User: The target is a transcriptional regulator from Flavobacteriales.
Target sequence: MALVEKLGVHLENREQLAPVAARILSYIILTGKKGSTFEDLVTILCASKSTISTHLNHLQDLNKIQYFTKVGDRKKVFYHKKRYHNSAYG
The starting binder is a nanobody.
Starting sequence: QVQLQESGGGLVQAGGSLRLSCTYSGQKSSIFTMGWFRQAPGKERETVATIFISGGAAQYADAVKGRFTISRDNAKDTVYLEMNSLKPEDTAVYYCASPVIERGRSPTLNWGQGTQVTVSS

Here is the predicted structure of the unmutated complex.
């Protein structure tokens, strides 16, 4: 739990994200390949569905997250999109 | 395990003020977010306000923006909800909650018992 907040503060400052958006992204990063559902994010952040939806849309527009749909229950599962490092000059 | 206890509810006239407290105990290091929720009779429980314990950033439902303030005092293991300009529509049982993460399971909320707020017209 404390790691979500520490990374969230870092992302807020480095990526210039709103506080809720930064914690959403932090939690999604820390979930790894399993990802997070919308309902899990609402629960973890203790925030309204509309607040979570707004910030998820924003993070998708910034290309920070993507989702896949679970077979059977049709829930979206959000995961972190890694930015490619251009190894040609790195 | 974290235990949550609300206090500060009561009967107040419209336009009045109340301050709710949520004291938490137990495995406090697991707490990252605290929320205030409310449930009026016959309605679903809804989010009122949220705070991130370490950083202090807060979020509010539209219906309470400008009237309610969530805050924390980490030295006292307490989160507050200051309610001003109360309306009869604010009448509800108010609960504090924090998320619980269990390995291999979806997170759930740990709830307090609730405290009644009644706003008379």
């Amino acid at each position: 739990m404390a790691l979500v907040e520490k990374l969230g503060v870092h992302l807020e400052n480095r990526e210039q994200l709103a506080p809720v958006a930064a914690r959403i992204l932090s939690y999604i990063i820390l979930t790894g390949k399993k990802g997070s559902t919308f309902e899990d994010l609402v629960t973890i952040l203790c925030a309204s569905k509309s607040t979570i939806s707004t910030h998820l849309n924003h993070l998708q527009d910034l290309n920070k997250i993507q989702y896949f749909t679970k077979v059977g229950d049709r829930k979206k599962v959000f995961y972190h999109k890694k930015r490619y490092h251009n190894s040609a000059y790195g | 395990q974290v235990q949550l206890q609300e206090s500060g509810g009561g009967l107040v006239q419209a336009g009045g003020s109340l301050r709710l407290s949520c004291t938490y105990s137990g495995q406090k290091s697991s707490i990252f977010t605290m929320g205030w929720f409310r449930q009026a009779p016959g309605k679903e429980r809804e989010t009122v306000a949220t705070i991130f314990i370490s950083g202090g950033a807060a979020q509010y439902a539209d219906a309470v923006k400008g009237r309610f303030t969530i805050s924390r005092d980490n030295a006292k293991d307490t989160v507050y909800l200051e309610m001003n300009s109360l309306k009869p529509e604010d009448t509800a049982v108010y609960y504090c909650a924090s998320p619980v993460i269990e390995r291999g399971r979806s997170p759930t909320l740990n709830w307090g018992q609730g405290t009644q707020v009644t706003v008379s017209s």
Everything said here about structure and binding is computed: the complexes are predicted models, judged at their interface, and nothing has been measured.

User: Numbering straight along each chain, predict the direction in which T to S at position 33 plus M to L at position 34, both in CDR1, shifts affinity for the target.

Model: Downward; predicted affinity drops. In the baseline, the side chain of the binder's T33 hydrogen-bonds to the backbone of the target's I44 and rests against L45 and C46, with M34 just within reach of C46. In the new model the nanobody sits differently, and S33 and L34 make only faint contact around the target's S26, Y27 and L30. The two mutations came together, so neither can be blamed alone. The baseline keeps T33 and M34.

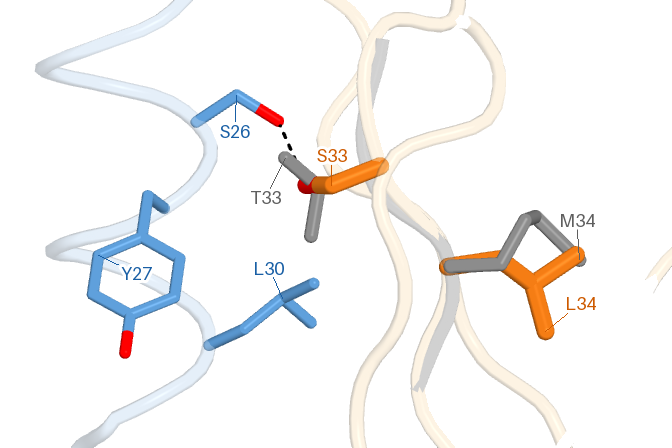
T33S and M34L near the target's S26, Y27 and L30, with the old side chains gray, the new ones orange and the target's residues blue. Each close-up shows one of several predicted models, with close polar atoms joined by dashes; the discussion ignores those that don't recur across predictions.

User: Tell me what T to L at position 108, in CDR3, does to affinity for the target.

Model: Raises it, by prediction. T108 lies at the edge of the interface, only grazing the target's T43, and L108 does much the same. Leucine offers more greasy surface than threonine, which may help, but the listed contacts hardly change and don't really explain the gain. As the only mutation in this design, it does own the result. L108 joins the baseline.

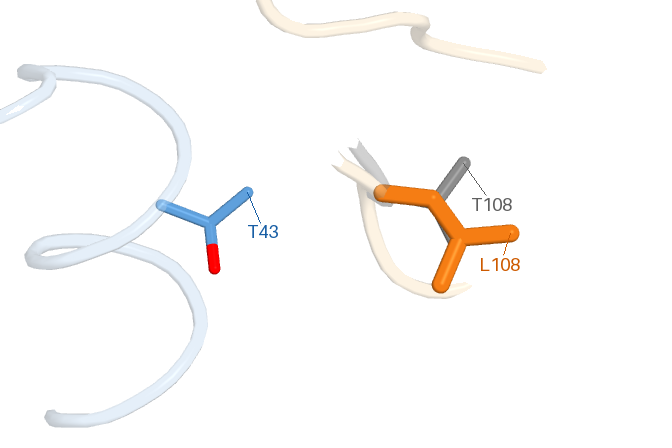
T108L beside the target's T43.

User: Does the trio of F to H at position 32, T to S at position 50 and F to L at position 52 give this binder better predicted affinity than the baseline has?

Model: No, far poorer predicted affinity; the model no longer settles on a clear placement for the binder. F32 in CDR1 lies against the target's M1, V4, E5, R23 and I44, while F52 in CDR2 covers P19, V20, R23 and L45. Between them, T50's side chain hydrogen-bonds to the backbone of C46. The likely trouble is the loss of broad aromatic surface at two positions at once, though the trio can't be separated. All three original residues stay.

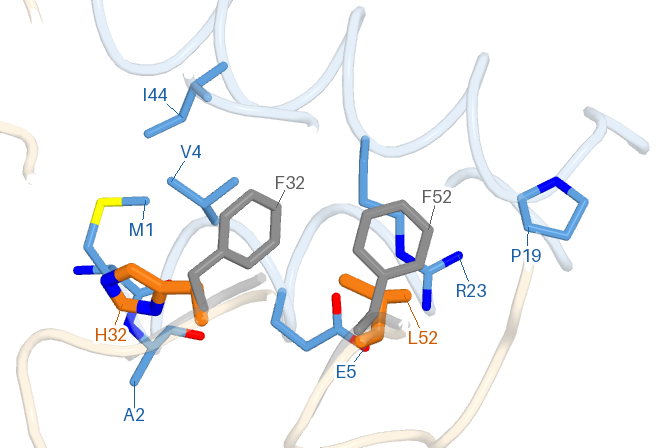
F32H and F52L near the target's M1, A2, V4, E5, P19, R23 and I44.

User: Real talk, is G to D at position 35 together with S to Q at position 106 bad news for binding?

Model: Yes, predicted binding suffers badly, again with no dependable placement. G35, at the end of CDR1, lies close to the target's C46, and S106 in CDR3 lightly meets D40. One plausible reason is that D35 puts a charge where the neighbouring surface is mostly nonpolar. Q106 is polar but uncharged, so it can't form a salt bridge with D40. Which mutation does the harm is unknown, and the baseline keeps G35 and S106.

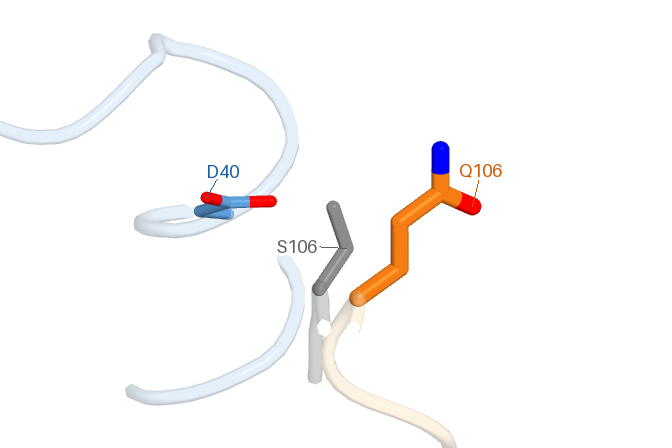
S106Q near the target's D40.

User: Predict the direction in which M to L at position 34, S to L at position 54 and A to T at position 58 shift affinity for the target.

Model: Upward; predicted affinity rises. The visible change is in CDR2: S54 touches only the target's E5, while L54 reaches A2 as well. That extra nonpolar contact is a reasonable explanation, but not a proven one. L34 and T58 have no steady contact with the target, and T47 in the framework gives up its contact with S48. The baseline now carries L34, L54 and T58 as well as L108.

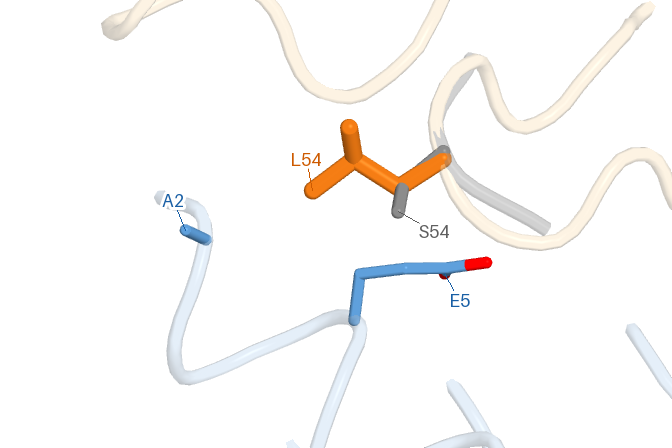
S54L near the target's A2 and E5.

User: Tell me what T to L at position 33 with I to V at position 53 does to affinity for the target.

Model: Lowers it a lot, by prediction. T33 starts with its side-chain hydrogen bond to the backbone of I44 and its contact with L45 and C46. In the new model the whole binder has shifted, and L33 lies against the target's S26, Y27 and L30 instead. Position 53, in CDR2, has no steady contact before or after. The contacts show a different placement but not what causes it. T33 and I53 remain in the baseline.

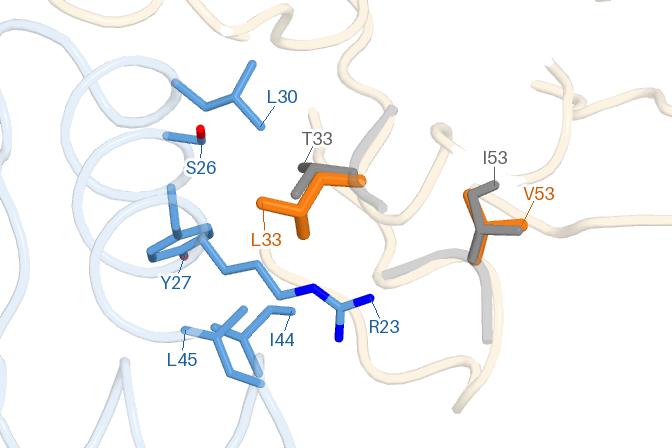
T33L and I53V with the target's R23, S26, Y27, L30, I44 and L45.

User: Does T to L at position 33, this time with S to R at position 106, give better predicted affinity than the baseline has?

Model: Yes, better predicted affinity. Here L33 stays on the target's L45 and C46, giving up threonine's hydrogen bond but keeping a nonpolar side chain on nonpolar neighbours. R106 forms a salt bridge with D40, a likely source of help, although its positive charge also comes near K75. Elsewhere, L54's backbone gains a hydrogen bond to E5, F52 reaches E5 and L109 reaches C46. In exchange, F32 leaves M1, T47 leaves A47 and T50 loses its hydrogen bond to C46. L33 and R106 both go into the baseline, with the credit shared.

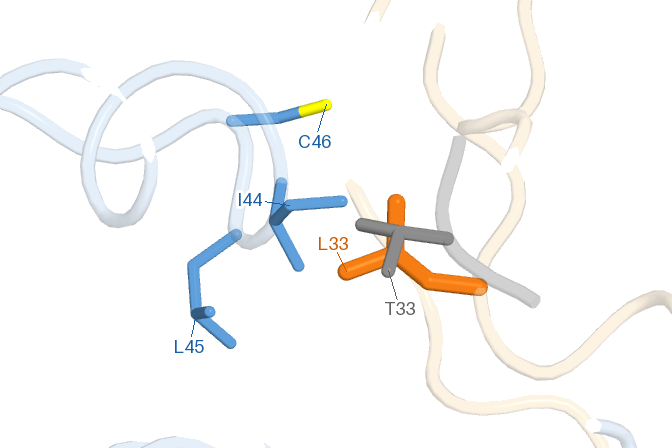
T33L near the target's I44, L45 and C46.

User: Real talk, is F to Q at position 32 plus F to V at position 52 bad news for binding?

Model: Yes, predicted binding suffers severely, and no trustworthy placement remains. F32 now covers the target's V4, E5 and I44, and F52 spans E5, P19, V20, R23 and L45. Glutamine is polar and valine is small, so neither is likely to replace the broad nonpolar face of phenylalanine. Since both change at once, their shares are unknown. Both phenylalanines stay.

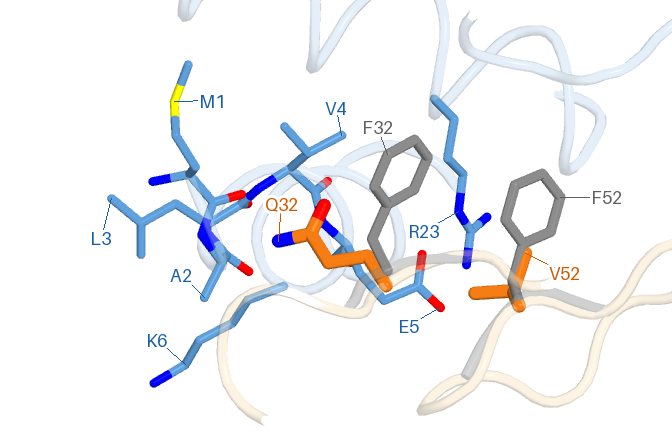
F32Q and F52V near the target's M1, A2, L3, V4, E5, K6 and R23.

User: Predict the direction in which S to T at position 29 and I to V at position 53 shift affinity for the target.

Model: Upward; predicted affinity rises. Both residues sit at the margin: position 29 in CDR1 skims the target's A2 and position 53 in CDR2 skims E5, before and after alike. The contacts therefore give no clear reason for the gain. It does show that V53 can belong to a favoured design, despite its part in the earlier failure with L33. T29 and V53 enter the baseline.

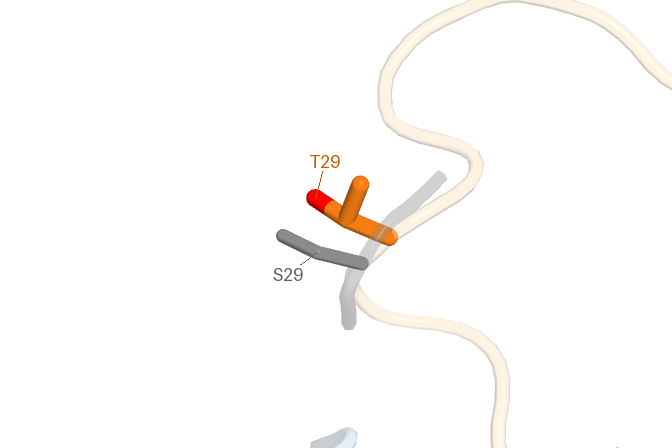
S29T in CDR1, with no target residue close enough to be drawn.

User: Tell me what V to E at position 53 with Q to W at position 59, both in CDR2, does to affinity for the target.

Model: Lowers it sharply, by prediction, even though W59 gains contacts. Q59 touches the target's V20; W59 adds A47, S48 and T51, including a hydrogen bond to T51. E53, however, presses against the target's E5, and two acidic side chains together are likely to repel. Nearby, F52 loses E5 and P19, and G55 loses its backbone hydrogen bond to E5. F32 regains R23, T47 regains A47 and T50 regains its hydrogen bond to C46, which evidently isn't enough. V53 and Q59 stay.

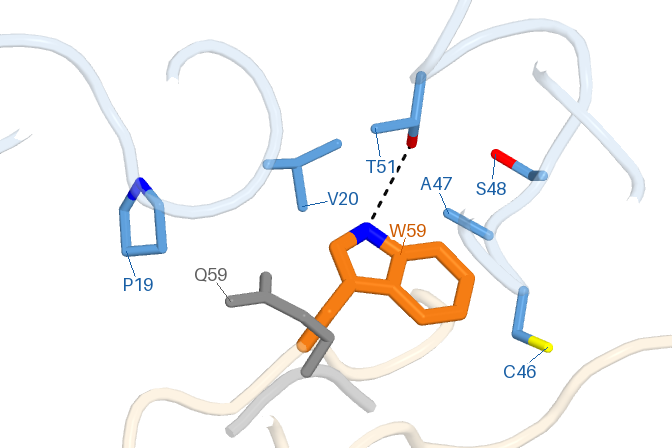
Q59W near the target's P19, V20, C46, A47, S48 and T51.

User: Does L to S at position 54 along with L to T at position 108 give better predicted affinity than the baseline has?

Model: No, far poorer predicted affinity. L54 lies along the target's E5, K6 and V9 and has a backbone hydrogen bond to E5. S54 keeps that bond and the E5 contact but no longer reaches K6 or V9, probably because serine is shorter and polar. T108 still only brushes T43, as L108 does. Both mutations undo changes that arrived in favoured designs, and the baseline keeps both leucines.

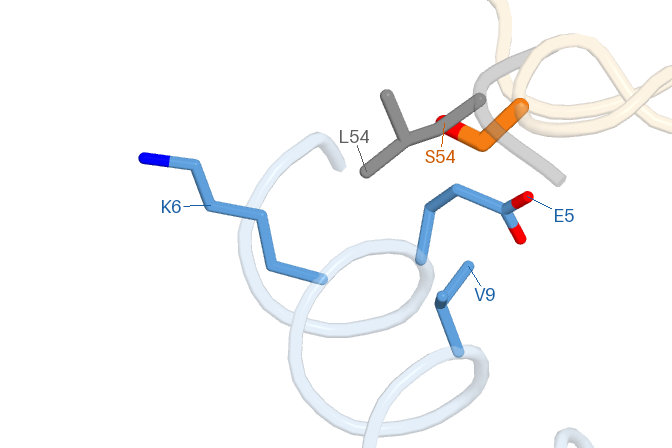
L54S near the target's E5, K6 and V9.

User: Real talk, is S to W at position 30 combined with Q to T at position 59 bad news for binding?

Model: Yes, predicted binding suffers heavily. S30 in CDR1 shares a backbone-to-backbone hydrogen bond with the target's M1. W30 lies against M1 but loses that bond, so its added bulk may come at the cost of a good fit. In CDR2, T59 is shorter than Q59 and only just meets V20. Either change could matter, and S30 and Q59 stay.

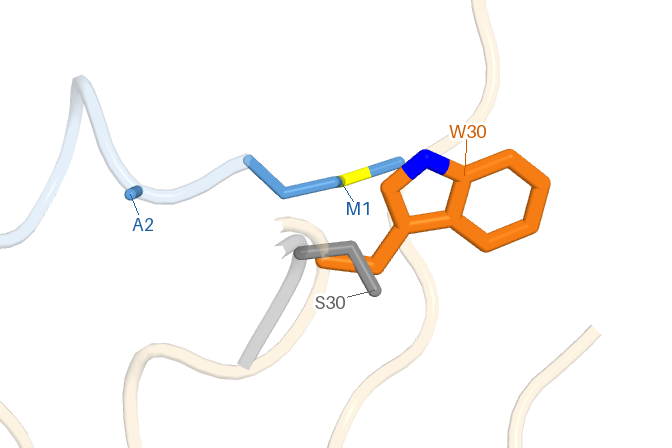
S30W near the target's M1 and A2.

User: Predict the direction in which F to L at position 32 and L to P at position 109 shift affinity for the target.

Model: Downward; predicted affinity drops, though less severely than in the previous design. L32 still covers the target's V4, E5 and I44, as F32 does. The clearer loss is in CDR3, where L109 rests on T43 and C46 but P109 only skims T43. P99 gains C46 and I101 gains M1 without making up the difference. The smaller nonpolar reach at 109 is a likely factor, not an isolated one. F32 and L109 remain.

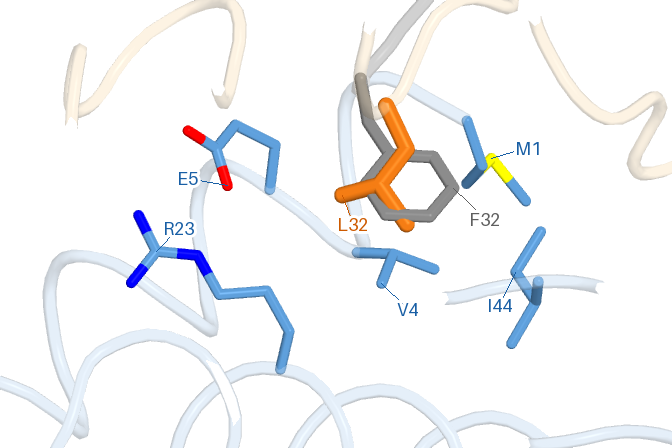
F32L near the target's M1, V4, E5, R23 and I44.

User: Tell me what Q to L at position 59 with G to E at position 104 does to affinity for the target.

Model: Lowers it strongly, by prediction, and the contacts don't say why. L59 still lies against the target's V20. E104 in CDR3 stays near K34, where opposite charges might have been expected to help. T50 even regains its hydrogen bond to the backbone of C46, while F52 loses P19, which seems a small change for so large a drop. Q59 and G104 stay in the baseline.

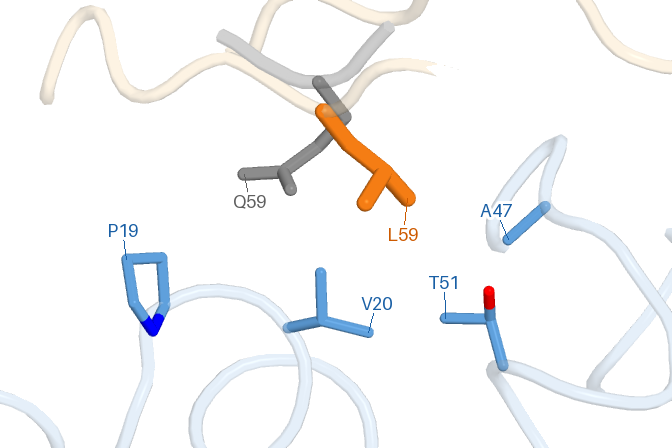
Q59L near the target's P19, V20, A47 and T51.

User: Does the set of T to V at position 50, P to D at position 99 and P to L at position 107 give better predicted affinity than the baseline has?

Model: No, far poorer predicted affinity, with no reliable placement of the binder. In CDR3, P99 touches the target's I44 and P107 touches D40 and I44; in CDR2, T50 lies near C46. D99 would bring a charge to nonpolar I44, a plausible problem. With three mutations together, that remains a guess, and T50, P99 and P107 all stay.

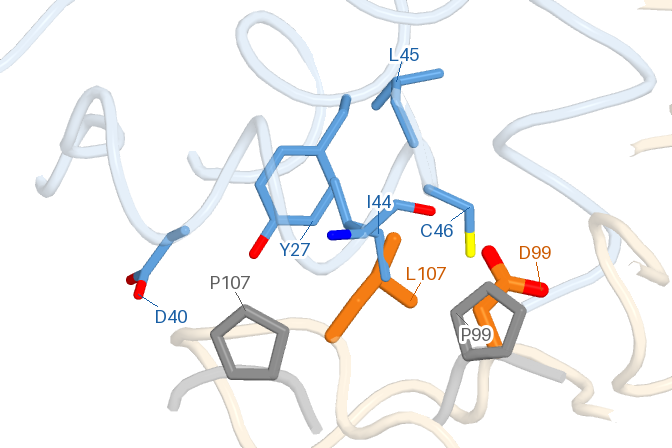
P99D and P107L near the target's Y27, D40, I44, L45 and C46.

User: Real talk, is V to I at position 53 plus G to S at position 55 bad news for binding?

Model: Yes, predicted binding suffers greatly. G55 in CDR2 has a backbone hydrogen bond to the target's E5. S55 keeps it and adds hydrogen bonding to E5 and R23, yet its neighbours lose ground: L54 gives up its own backbone bond to E5 and its contact with V9, and T47 loses its side-chain bond to the backbone of C46. A side chain at 55 may disturb this tight stretch. I53 was present in earlier baselines, so it is unlikely to be ruinous by itself. V53 and G55 stay.

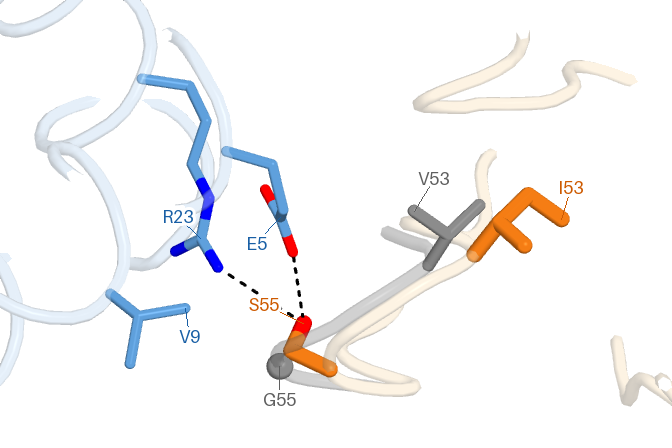
V53I and G55S near the target's E5, V9 and R23.

User: Predict the direction in which P to Y at position 107, in CDR3, shifts affinity for the target.

Model: Downward; predicted affinity drops a long way, and this mutation stands alone. P107 lies on the target's D40 and I44. Y107 keeps I44 and gains both contact and a hydrogen bond with Y27, but leaves D40. It also seems to crowd out I101, which loses Y27 and I44. A large aromatic ring here probably costs more than it brings. P107 stays.

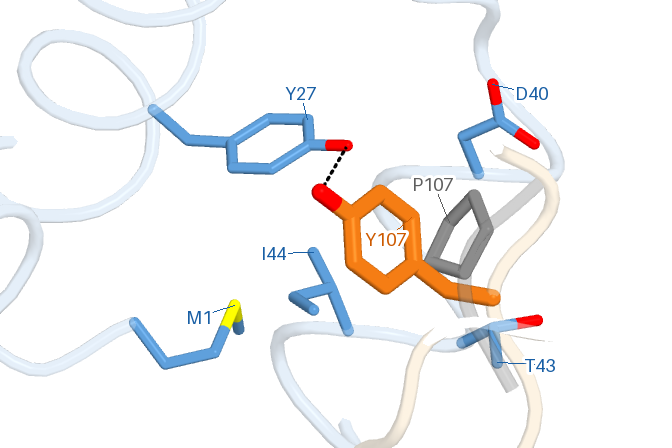
P107Y near the target's M1, Y27, D40, T43 and I44.

User: Tell me what F to A at position 32, T to I at position 50 and F to Q at position 52 do to affinity for the target.

Model: Together they lower it drastically, by prediction, and the binder takes up a different position. A32 loses all steady contact with the target. Q52 trades F52's wide contact with E5, P19, V20, R23 and L45 for one side-chain hydrogen bond to the backbone of I44. I50 lies against Y27, L30 and T31. Losing two aromatic side chains is the likeliest reason, though I50 may contribute. F32, T50 and F52 stay.

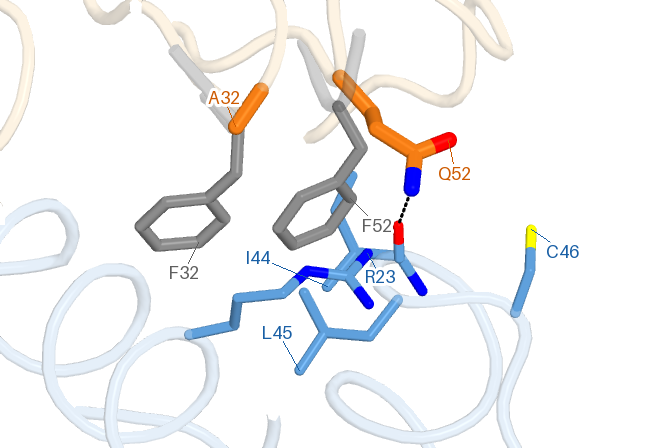
F32A and F52Q with the target's R23, I44, L45 and C46.

User: Does the group of I to V at position 31, R to P at position 103 and L to T at position 108 give better predicted affinity than the baseline has?

Model: No, poorer predicted affinity. V31 in CDR1 comes just within range of the target's M1 and A2, position 103 in CDR3 has no steady contact either way, and T108 skims T43 as L108 does. The contacts leave the drop unexplained. Losing L108 fits the earlier gain from that leucine, but the other two changes can't be excluded. I31, R103 and L108 stay.

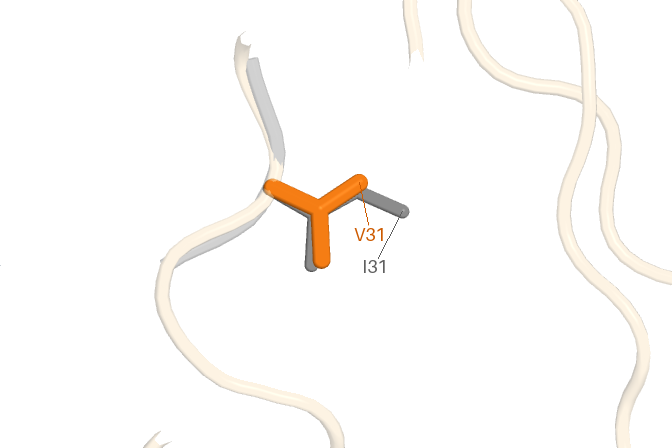
I31V in CDR1, with no target residue close enough to be drawn.

User: Which design is the overall best, and how does it compare with the start?

Model: The baseline as it now stands, carrying T29, L33, L34, V53, L54, T58, R106 and L108. Its predicted affinity is far better than that of the starting nanobody, and its modelled interface is a confident one.
Final sequence: QVQLQESGGGLVQAGGSLRLSCTYSGQKTSIFLLGWFRQAPGKERETVATIFVLGGATQYADAVKGRFTISRDNAKDTVYLEMNSLKPEDTAVYYCASPVIERGRRPLLNWGQGTQVTVSS

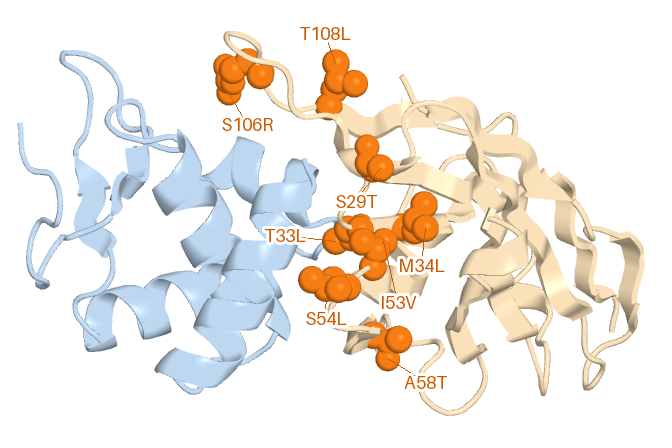
The whole final complex, with the target pale blue, the binder pale orange and the side chains that differ from the start shown as orange spheres.

User: So what does this target want from a binder?

Model: The predictions favor a largely nonpolar surface anchored by a few well-placed polar contacts. F32 and F52 carry much of it, covering the target's V4, E5, P19, V20, R23, I44 and L45. Polar or small replacements accompany severe losses, although 52 was never changed without 32. Leucine at 32 keeps the main contacts and appears in a milder loss.

Leucine suits position 54, along E5, K6 and V9, and position 109, on T43 and C46. At 108 it has the firmest support, having gained on its own. L33 works on L45 and C46 in the final setting, but it also appeared in a failed design, so context matters.

For polar contacts, the predictions favor arginine at 106 facing D40, and S30 and G55 holding their backbone hydrogen bonds to M1 and E5. T50 and Q59 are best left alone: every replacement tried there came in a losing design, always in company.

What to avoid is an acidic side chain beside E5, a charge against the nonpolar patch around I44 and C46, and bulk at 107, where proline beats tyrosine in a direct comparison. The other warnings rest on combined mutations, so they are leanings rather than rules. More contacts alone are no guarantee either: W59 and Y107 both gained some in designs predicted to bind far less well.